The starting design was an antibody Fv against primosomal replication protein N from Pseudomonadota.

Target sequence: MNRMVLQAAVIERGAMRYTPAGLPALDLRLEHESTVTEAGHPRKLRLELKAVVIGPLAQRVNQVELGVPQQFAGFLASQRNGRGVVLHITELL

Starting design: VH: EVTLKESGPALVKPTQTLTLTCTFSGFSLNELDAGVGWIRQPPGKALEWLANIAWDDEKFYNPSLKNRLTISKDTSKNQVVLTMTNMDPVDTATYYCARLSEYEETVWGQGTMVTVSS VL: DIQMTQSPSSLSASVGDRVTITCLASEDINYQLAWYQQKPGKAPKLLIYAADNLQSGVPSRFSGSGSGTDYTLTISSLQPEDFATYYCQQTSGPYKTFGGGTKVEIK

A model of the two together, with the target as the first chain:
């Protein structure tokens, strides 16, 4: 199973583009901040994550207000050139 | 290995409807990001995009030909069908189908020559 | 419709020459451009995707550049197997458009 849920804000959003098949796609940079418990201790964390959304959902994500936390669900994959991880968003929760 | 093969009539008379089938293997249109497109090339002329169909059944047509084209898929048979109505001699071309993907190389079929004449 | 103007329509060159082919889009296509090579009787072969990314297995003498409306394919040192017709294709919108092609012939 490869499913991730992340509450994050869109801090950068690319222009709408279209896949070779013609589906809409958006490239994003997400920012997440939270406090979690790890080994019984609170830990503050902040991360930035590249994301992509492909298909009709891209049009909805294009309307999301920048900087306002939203819940995104999807799966993690390697970038095409093998450098790093990208979240493929499949749902707005 | 991804392969695609176009099939249909080599000769069509003016006003008739052309039906072309793309039969493929090595991928499925159930996969996210998968698509099949149709492109034609009149002899000695440039490539012309006709239509795409995506895994979620979204369809995209060349606006100049929209009223003449219909694209459909049968995922269980690994087939995509293109129908083009009211054929004219100017539609004489080699017709290609191709696997389209955001993440993988575009793969073309060998093409099939369709001649439209009396 | 996004129109693609490809130039030149043909050129003659010798082995070893540096060859440059250009495509001009009628509107900003934001790097969403592919380059194809086609030899007679064959289906097109992808060379470059997203304006400047070399497709796996394509020799490094091929390169793409450009931005906005102006894009260029360069062959740094022409080889005998590079005599072919080259096409650009914009992939910016849901409706795709090819350039008119550039035939590269032996001089």
């Amino acid at each position: 199973m490869n499913r991730m849920v992340l509450q994050a804000a869109v801090i950068e959003r690319g222009a709408m583009r279209y896949t070779p098949a013609g589906l809409p796609a958006l490239d994003l940079r997400l920012e997440h901040e939270s406090t979690v418990t790890e080994a019984g201790h609170p830990r503050k964390l902040r991360l930035e994550l590249k994301a992509v959304v492909i298909g009709p959902l891209a049009q909805r994500v294009n309307q999301v207000e920048l900087g306002v936390p939203q819940q995104f669900a999807g799966f993690l994959a390697s970038q095409r050139n093998g450098r790093g991880v990208v979240l493929h968003i499949t749902e707005l929760l | 290995e991804v392969t695609l093969k176009e099939s249909g009539p080599a000769l069509v008379k003016p006003t008739q409807t052309l039906t072309l089938t793309c039969t493929f293997s090595g991928f499925s249109l159930n996969e996210l990001d998968a698509g099949v497109g149709w492109i034609r090339q009149p002899p000695g002329k440039a490539l012309e995009w006709l239509a795409n169909i995506a895994w979620d059944d979204e369809k995209f047509y060349n606006p100049s030909l929209k009223n003449r084209l219909t694209i459909s898929k049968d995922t269980s048979k690994n087939q995509v069908v293109l129908t083009m109505t009211n054929m004219d001699p100017v539609d004489t071309a080699t017709y290609y189908c191709a696997r389209l993907s955001e993440y993988e190389e575009t793969v073309w079929g060998q093409g099939t020559m369709v001649t439209v004449s009396s | 419709d996004i129109q693609m103007t490809q130039s030149p329509s043909s050129l003659s060159a010798s082995v070893g020459d540096r060859v440059t082919i250009t495509c001009l889009a009628s509107e900003d296509i934001n790097y969403q451009l592919a380059w194809y090579q086609q030899k007679p009787g064959k289906a097109p072969k992808l060379l470059i995707y997203a304006a400047d990314n070399l497709q796996s297995g394509v020799p490094s003498r091929f390169s793409g550049s450009g931005s906005g409306t102006d894009y260029t394919l360069t062959i740094s040192s022409l080889q005998p197997e590079d005599f072919a017709t080259y096409y650009c294709q914009q992939t910016s919108g849901p409706y795709k458009t090819f350039g008119g092609g550039t035939k590269v012939e032996i001089k």

Numbering runs sequentially along each chain, and residues without a VH or VL label belong to the target. The Fv sat mainly on the stretch from R17 to L23, with CDR-H2, CDR-H3 and CDR-L3 around the P20–A21 loop. CDR-H3 also reached I54 and H88, while VL Y49 met R80. All structures and effects on binding were computed, not measured.

## Trial 1: VL P94->K, VL K96->L

VL P94 rested against Y18, while VL K96 touched P20 and hydrogen-bonded to the T19 backbone. Introducing these changes left predicted affinity about the same, so neither was kept. VL K94 still met Y18, and VL L96 only grazed P20. A new backbone hydrogen bond between VL S92 and Y18 may have offset the lost bond to T19.

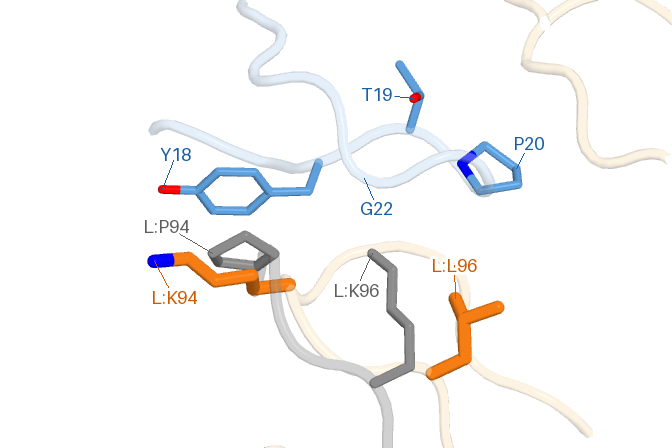
VL K96->L and VL P94->K near Y18, T19 and P20, with old side chains gray, new ones orange and target residues blue. Throughout, dashed lines are the polar contacts of just the one model drawn; the discussion ignores those that don't recur across predictions.

## Trial 2: VH L100->W, VH E102->Q

VH L100 lay against P20 and A21, and VH E102 formed a salt bridge with R17. With these changes, the modelled association deteriorated, and both were dropped. The variant could not be placed reliably. Crowding by tryptophan or loss of the charge pair could explain that.

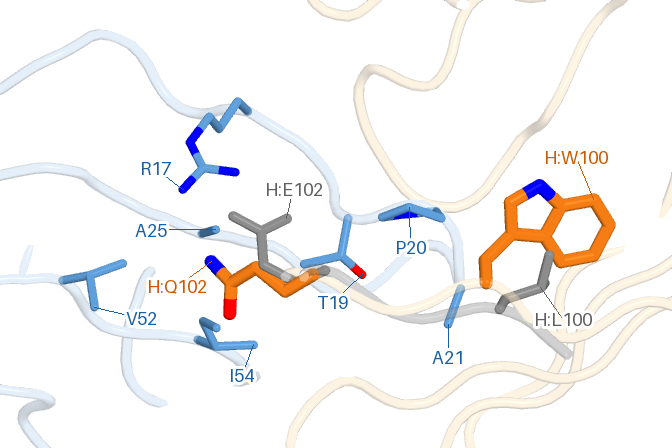
VH E102->Q and VH L100->W laid onto the earlier pose, near R17, T19, P20 and A21.

## Trial 3: VL Q32->R, VL S92->F

Both old residues only brushed R17, with VL S92 also near Y18. The variant's predicted interaction gained strength, and it became the working design. VL R32 formed a salt bridge with D27 and lay against R17. VL F92 covered A15 and R17, its backbone hydrogen-bonding to that of Y18. Together these gains presumably outweighed the repulsion between the arginines.

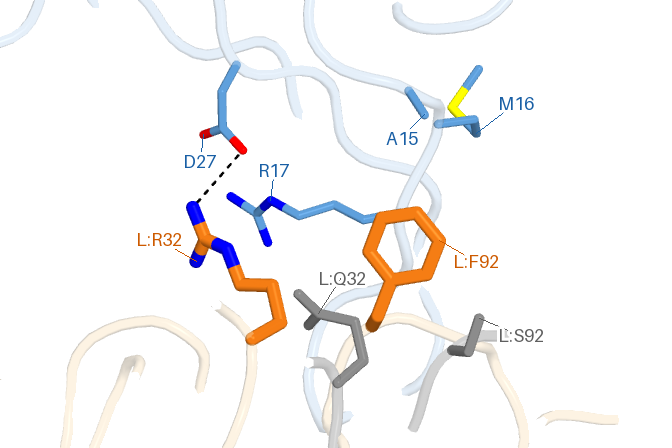
VL S92->F and VL Q32->R near A15, R17 and D27.

## Trial 4: VH W55->Y, VH E102->S

VH W55 skimmed L23, while VH E102 paired with R17 and touched T19 and I54. Swapping in tyrosine and serine left a far weaker predicted binder, which was discarded. No dependable pose emerged. As in trial 2, removing the glutamate was a plausible cause, though it was not tested alone.

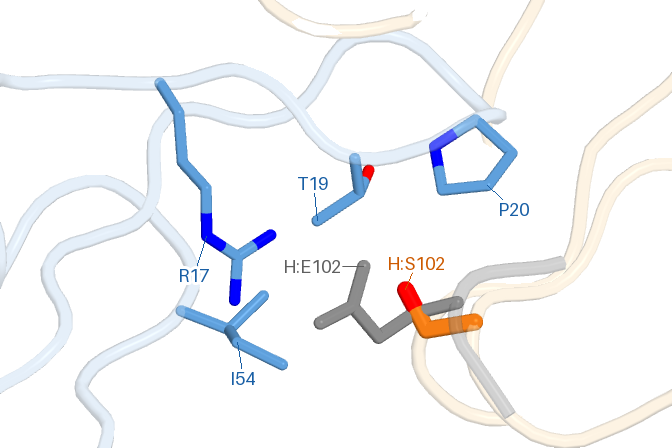
VH E102->S near R17, T19 and I54.

## Trial 5: VL Y49->E, VL K96->M

VL Y49 leaned on R80, and VL K96 hydrogen-bonded to the backbone of Y18 and T19. After these changes, the Fv was expected to bind far more loosely, so the working design stood. VL E49 gained a salt bridge with R80, but VL M96 made no lasting contact, and hydrogen bonds to R80, N81 and H88 disappeared elsewhere. The new charge pair apparently could not replace that polar network.

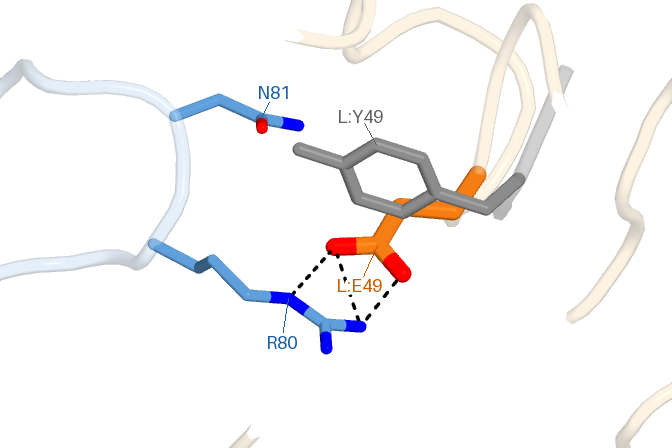
VL Y49->E near R80 and N81.

## Trial 6: VH L32->F, VH L100->A

VH L32 had no stable contact in the working design, and VH L100 touched P20 and A21. Judged against that design, the pair improved predicted binding and was carried forward. VH F32 settled on the hydrophobic L23 and I54, while VH A100 retained P20. VH D33 also gained contact with L23 and a hydrogen bond to T19, perhaps because the smaller alanine let CDR-H1 approach.

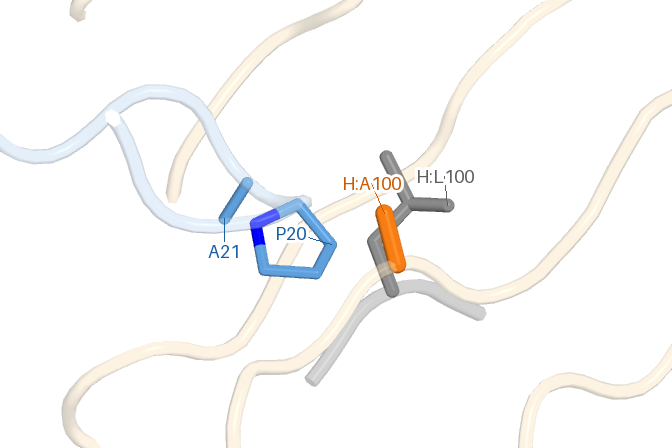
VH L100->A near P20 and A21.

## Trial 7: VL R32->D, VL T91->M

VL R32 paired with D27 and lay along R17, whereas VL T91 hardly reached Y18. Introducing these changes sharply decreased predicted affinity, and neither was kept. The pose was uncertain. Aspartate might seem to suit R17, but it would give up the salt bridge and could repel D27. Methionine may also have added crowding.

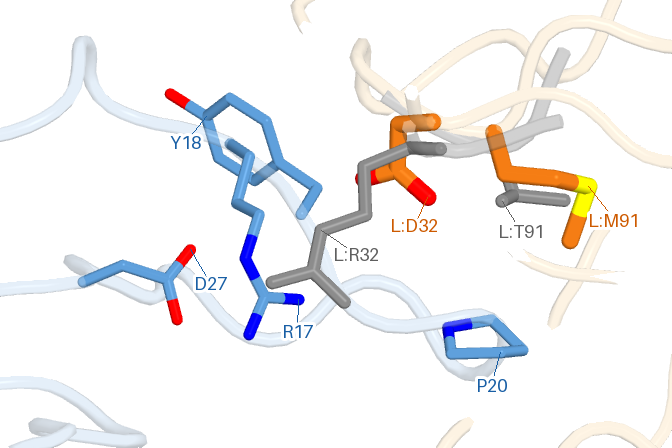
VL R32->D and VL T91->M near R17, Y18, P20 and D27.

## Trial 8: VH S101->R, VH Y103->N

VH S101 grazed P20 and A21, and VH Y103 covered I54 and H88. With these changes, the modelled association seemed to hold, and the working design stayed as it was. Neither new side chain made much contact. VH E102 regained I54, possibly compensating for the missing ring.

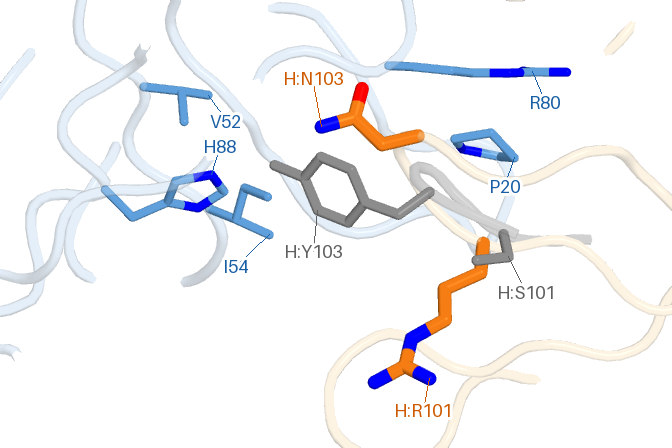
VH Y103->N and VH S101->R near P20, I54, R80 and H88.

## Trial 9: VH E31->G, VH A100->L

VH E31 had no persistent contact, and VH A100 sat on P20. The variant's predicted interaction lost strength, so it was set aside. The restored leucine reached A21 again, but VH D33 lost its hold on T19 and L23. That mirrored trial 6 and suggested that a small residue suited VH 100, although glycine could also have loosened CDR-H1.

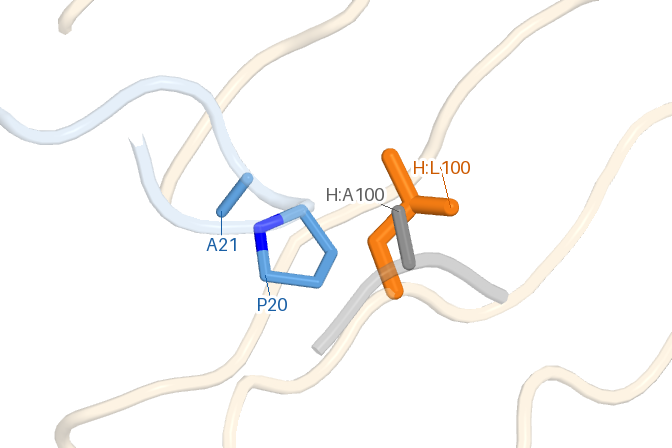
VH A100->L near P20 and A21.

## Trial 10: VH F32->I, VL G93->R

VH F32 rested on L23 and I54, and VL G93 just brushed Y18. Swapping in this pair gave a much weaker predicted binder, which was rejected. With no trustworthy pose, the cause remained open. Isoleucine may have lacked the ring's reach, or arginine may have distorted CDR-L3.

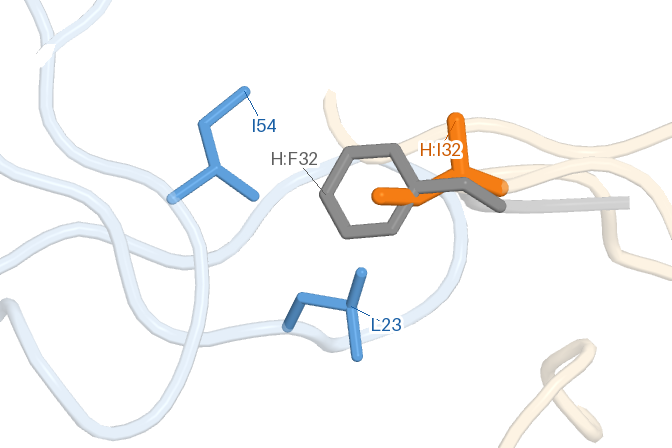
VH F32->I laid onto the earlier pose, near L23 and I54.

## Trial 11: VH W55->Y, VL P94->K

VH W55 by now lay against L23, and VL P94 against Y18. After these changes, the Fv was predicted to bind more tightly, and both joined the working design. The new residues kept the same partners and VL Q55 lost a hydrogen bond to R80, so the contacts did not explain the gain. The result did strengthen the suspicion that VH E102->S had caused the loss in trial 4.

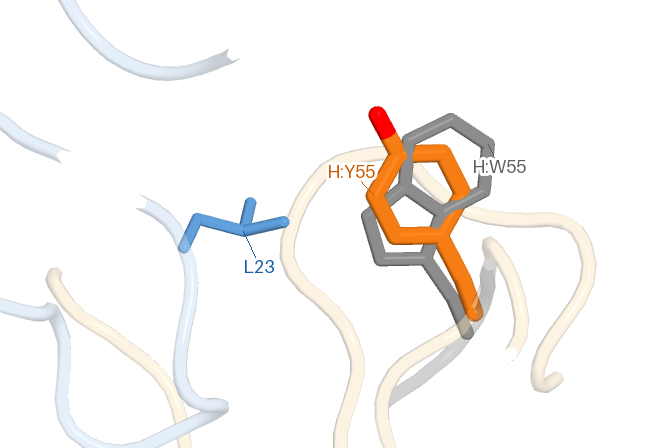
VH W55->Y near L23.

## Trial 12: VH A34->F, VH N52->E

VH A34 scarcely touched A21, and VH N52 hydrogen-bonded to the P20 backbone. Judged against the working design, the pair greatly diminished predicted binding and was dropped. The variant had no reliable placement. Glutamate cannot donate a hydrogen bond to a backbone carbonyl as asparagine can, and phenylalanine may have crowded the target loop.

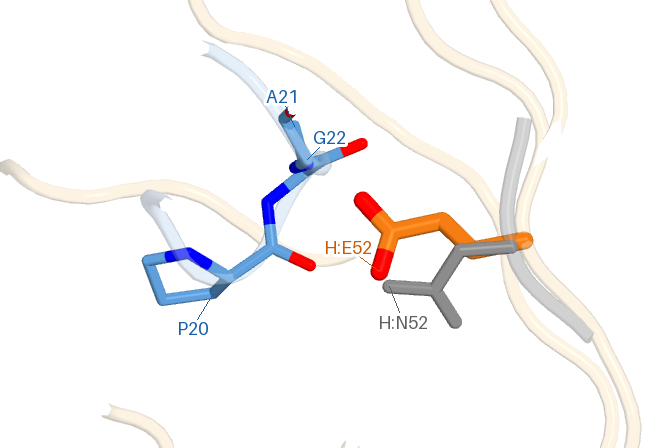
VH N52->E laid onto the earlier pose, near P20, A21 and G22.

## Trial 13: VH D33->T, VL T91->V

VH D33 hydrogen-bonded to T19 and touched L23, while VL T91 skimmed Y18 and P20. Introducing these changes lowered predicted affinity steeply, and neither was retained. VL V91 gained packing against P20, but VH T33 kept only L23. Losing the T19 bond was a likely contributor, though valine could have shared the blame.

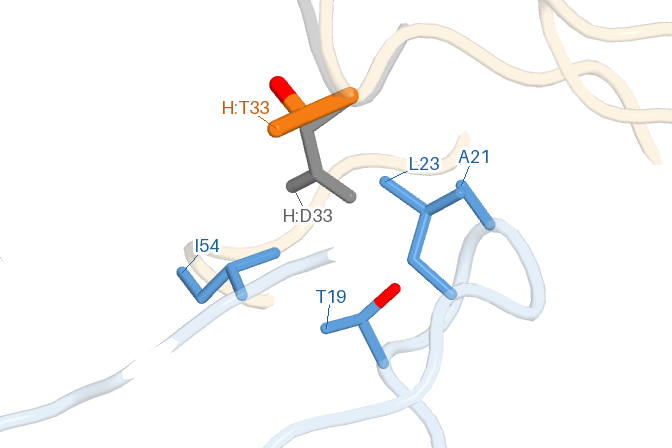
VH D33->T near T19, A21 and L23.

## Trial 14: VH A54->L, VH S101->D

VH A54 sat against A21, and VH S101 lightly touched P20 and A21. With these changes, the modelled association deteriorated badly, so the working design stood. VH L54 spread across A21, G22 and L23, VH D101 remained peripheral, and VH F60 lost Y18. Leucine may have shifted CDR-H2, or the extra charge may have been costly in an already acidic CDR-H3.

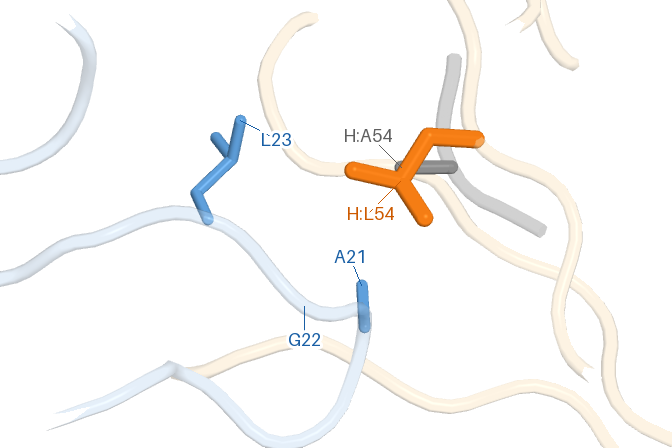
VH A54->L near A21, G22 and L23.

## Trial 15: VH E58->N, VH E105->W

VH E58 made glancing contact with G22, as VH E105 did with R80. The variant's predicted interaction lost strength, and it was not kept. VH N58 hydrogen-bonded to the G22 backbone, VH W105 grazed P20, and salt bridges to R80 and R83 appeared elsewhere. However, VH E102 let go of R17 and T19, which probably outweighed those gains.

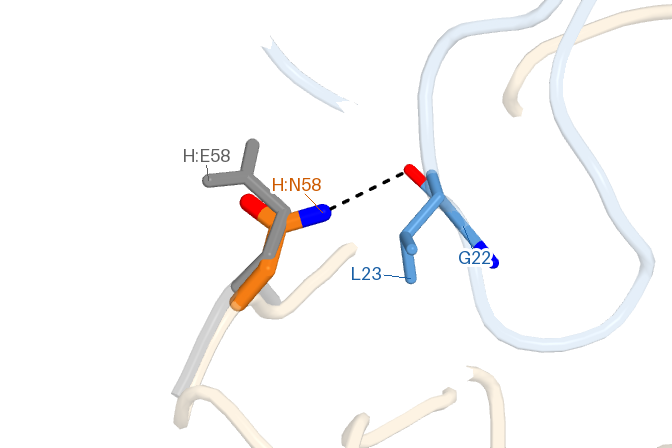
VH E58->N near G22 and L23.

## The final design

The best design came from trial 11, with far better predicted binding than the start and a confidently modelled interface. It carried VH L32->F, VH W55->Y, VH L100->A, VL Q32->R, VL S92->F and VL P94->K.

Final sequence: VH: EVTLKESGPALVKPTQTLTLTCTFSGFSLNEFDAGVGWIRQPPGKALEWLANIAYDDEKFYNPSLKNRLTISKDTSKNQVVLTMTNMDPVDTATYYCARASEYEETVWGQGTMVTVSS VL: DIQMTQSPSSLSASVGDRVTITCLASEDINYRLAWYQQKPGKAPKLLIYAADNLQSGVPSRFSGSGSGTDYTLTISSLQPEDFATYYCQQTFGKYKTFGGGTKVEIK

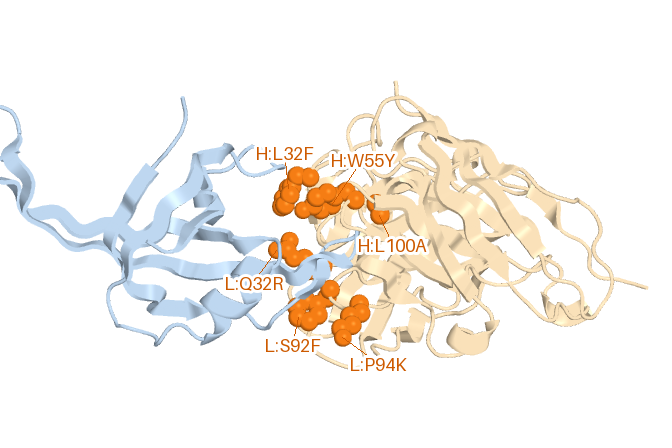
The final complex, with the target pale blue, the binder pale orange and side chains that differ from the start as orange spheres.

The predictions favored a polar grip on the R17–L23 stretch: an acid at VH 102 for R17, aspartate at VH 33 for T19, and hydrogen-bond donors at VH 52 and, less clearly, VL 96 for the target backbone. Around it, they favored arginine at VL 32 for D27 and aromatic rings at VL 92 against R17, VH 32 against L23 and I54, and VL 49 against R80.

Because changes came in pairs, these assignments remained inferences. The predictions argued against removing the acids at VH 33 and VH 102, reversing the charge at VL 32, or adding bulk at VH 34, VH 54 and VH 100, where small residues seemed to leave room for the P20–A21 loop.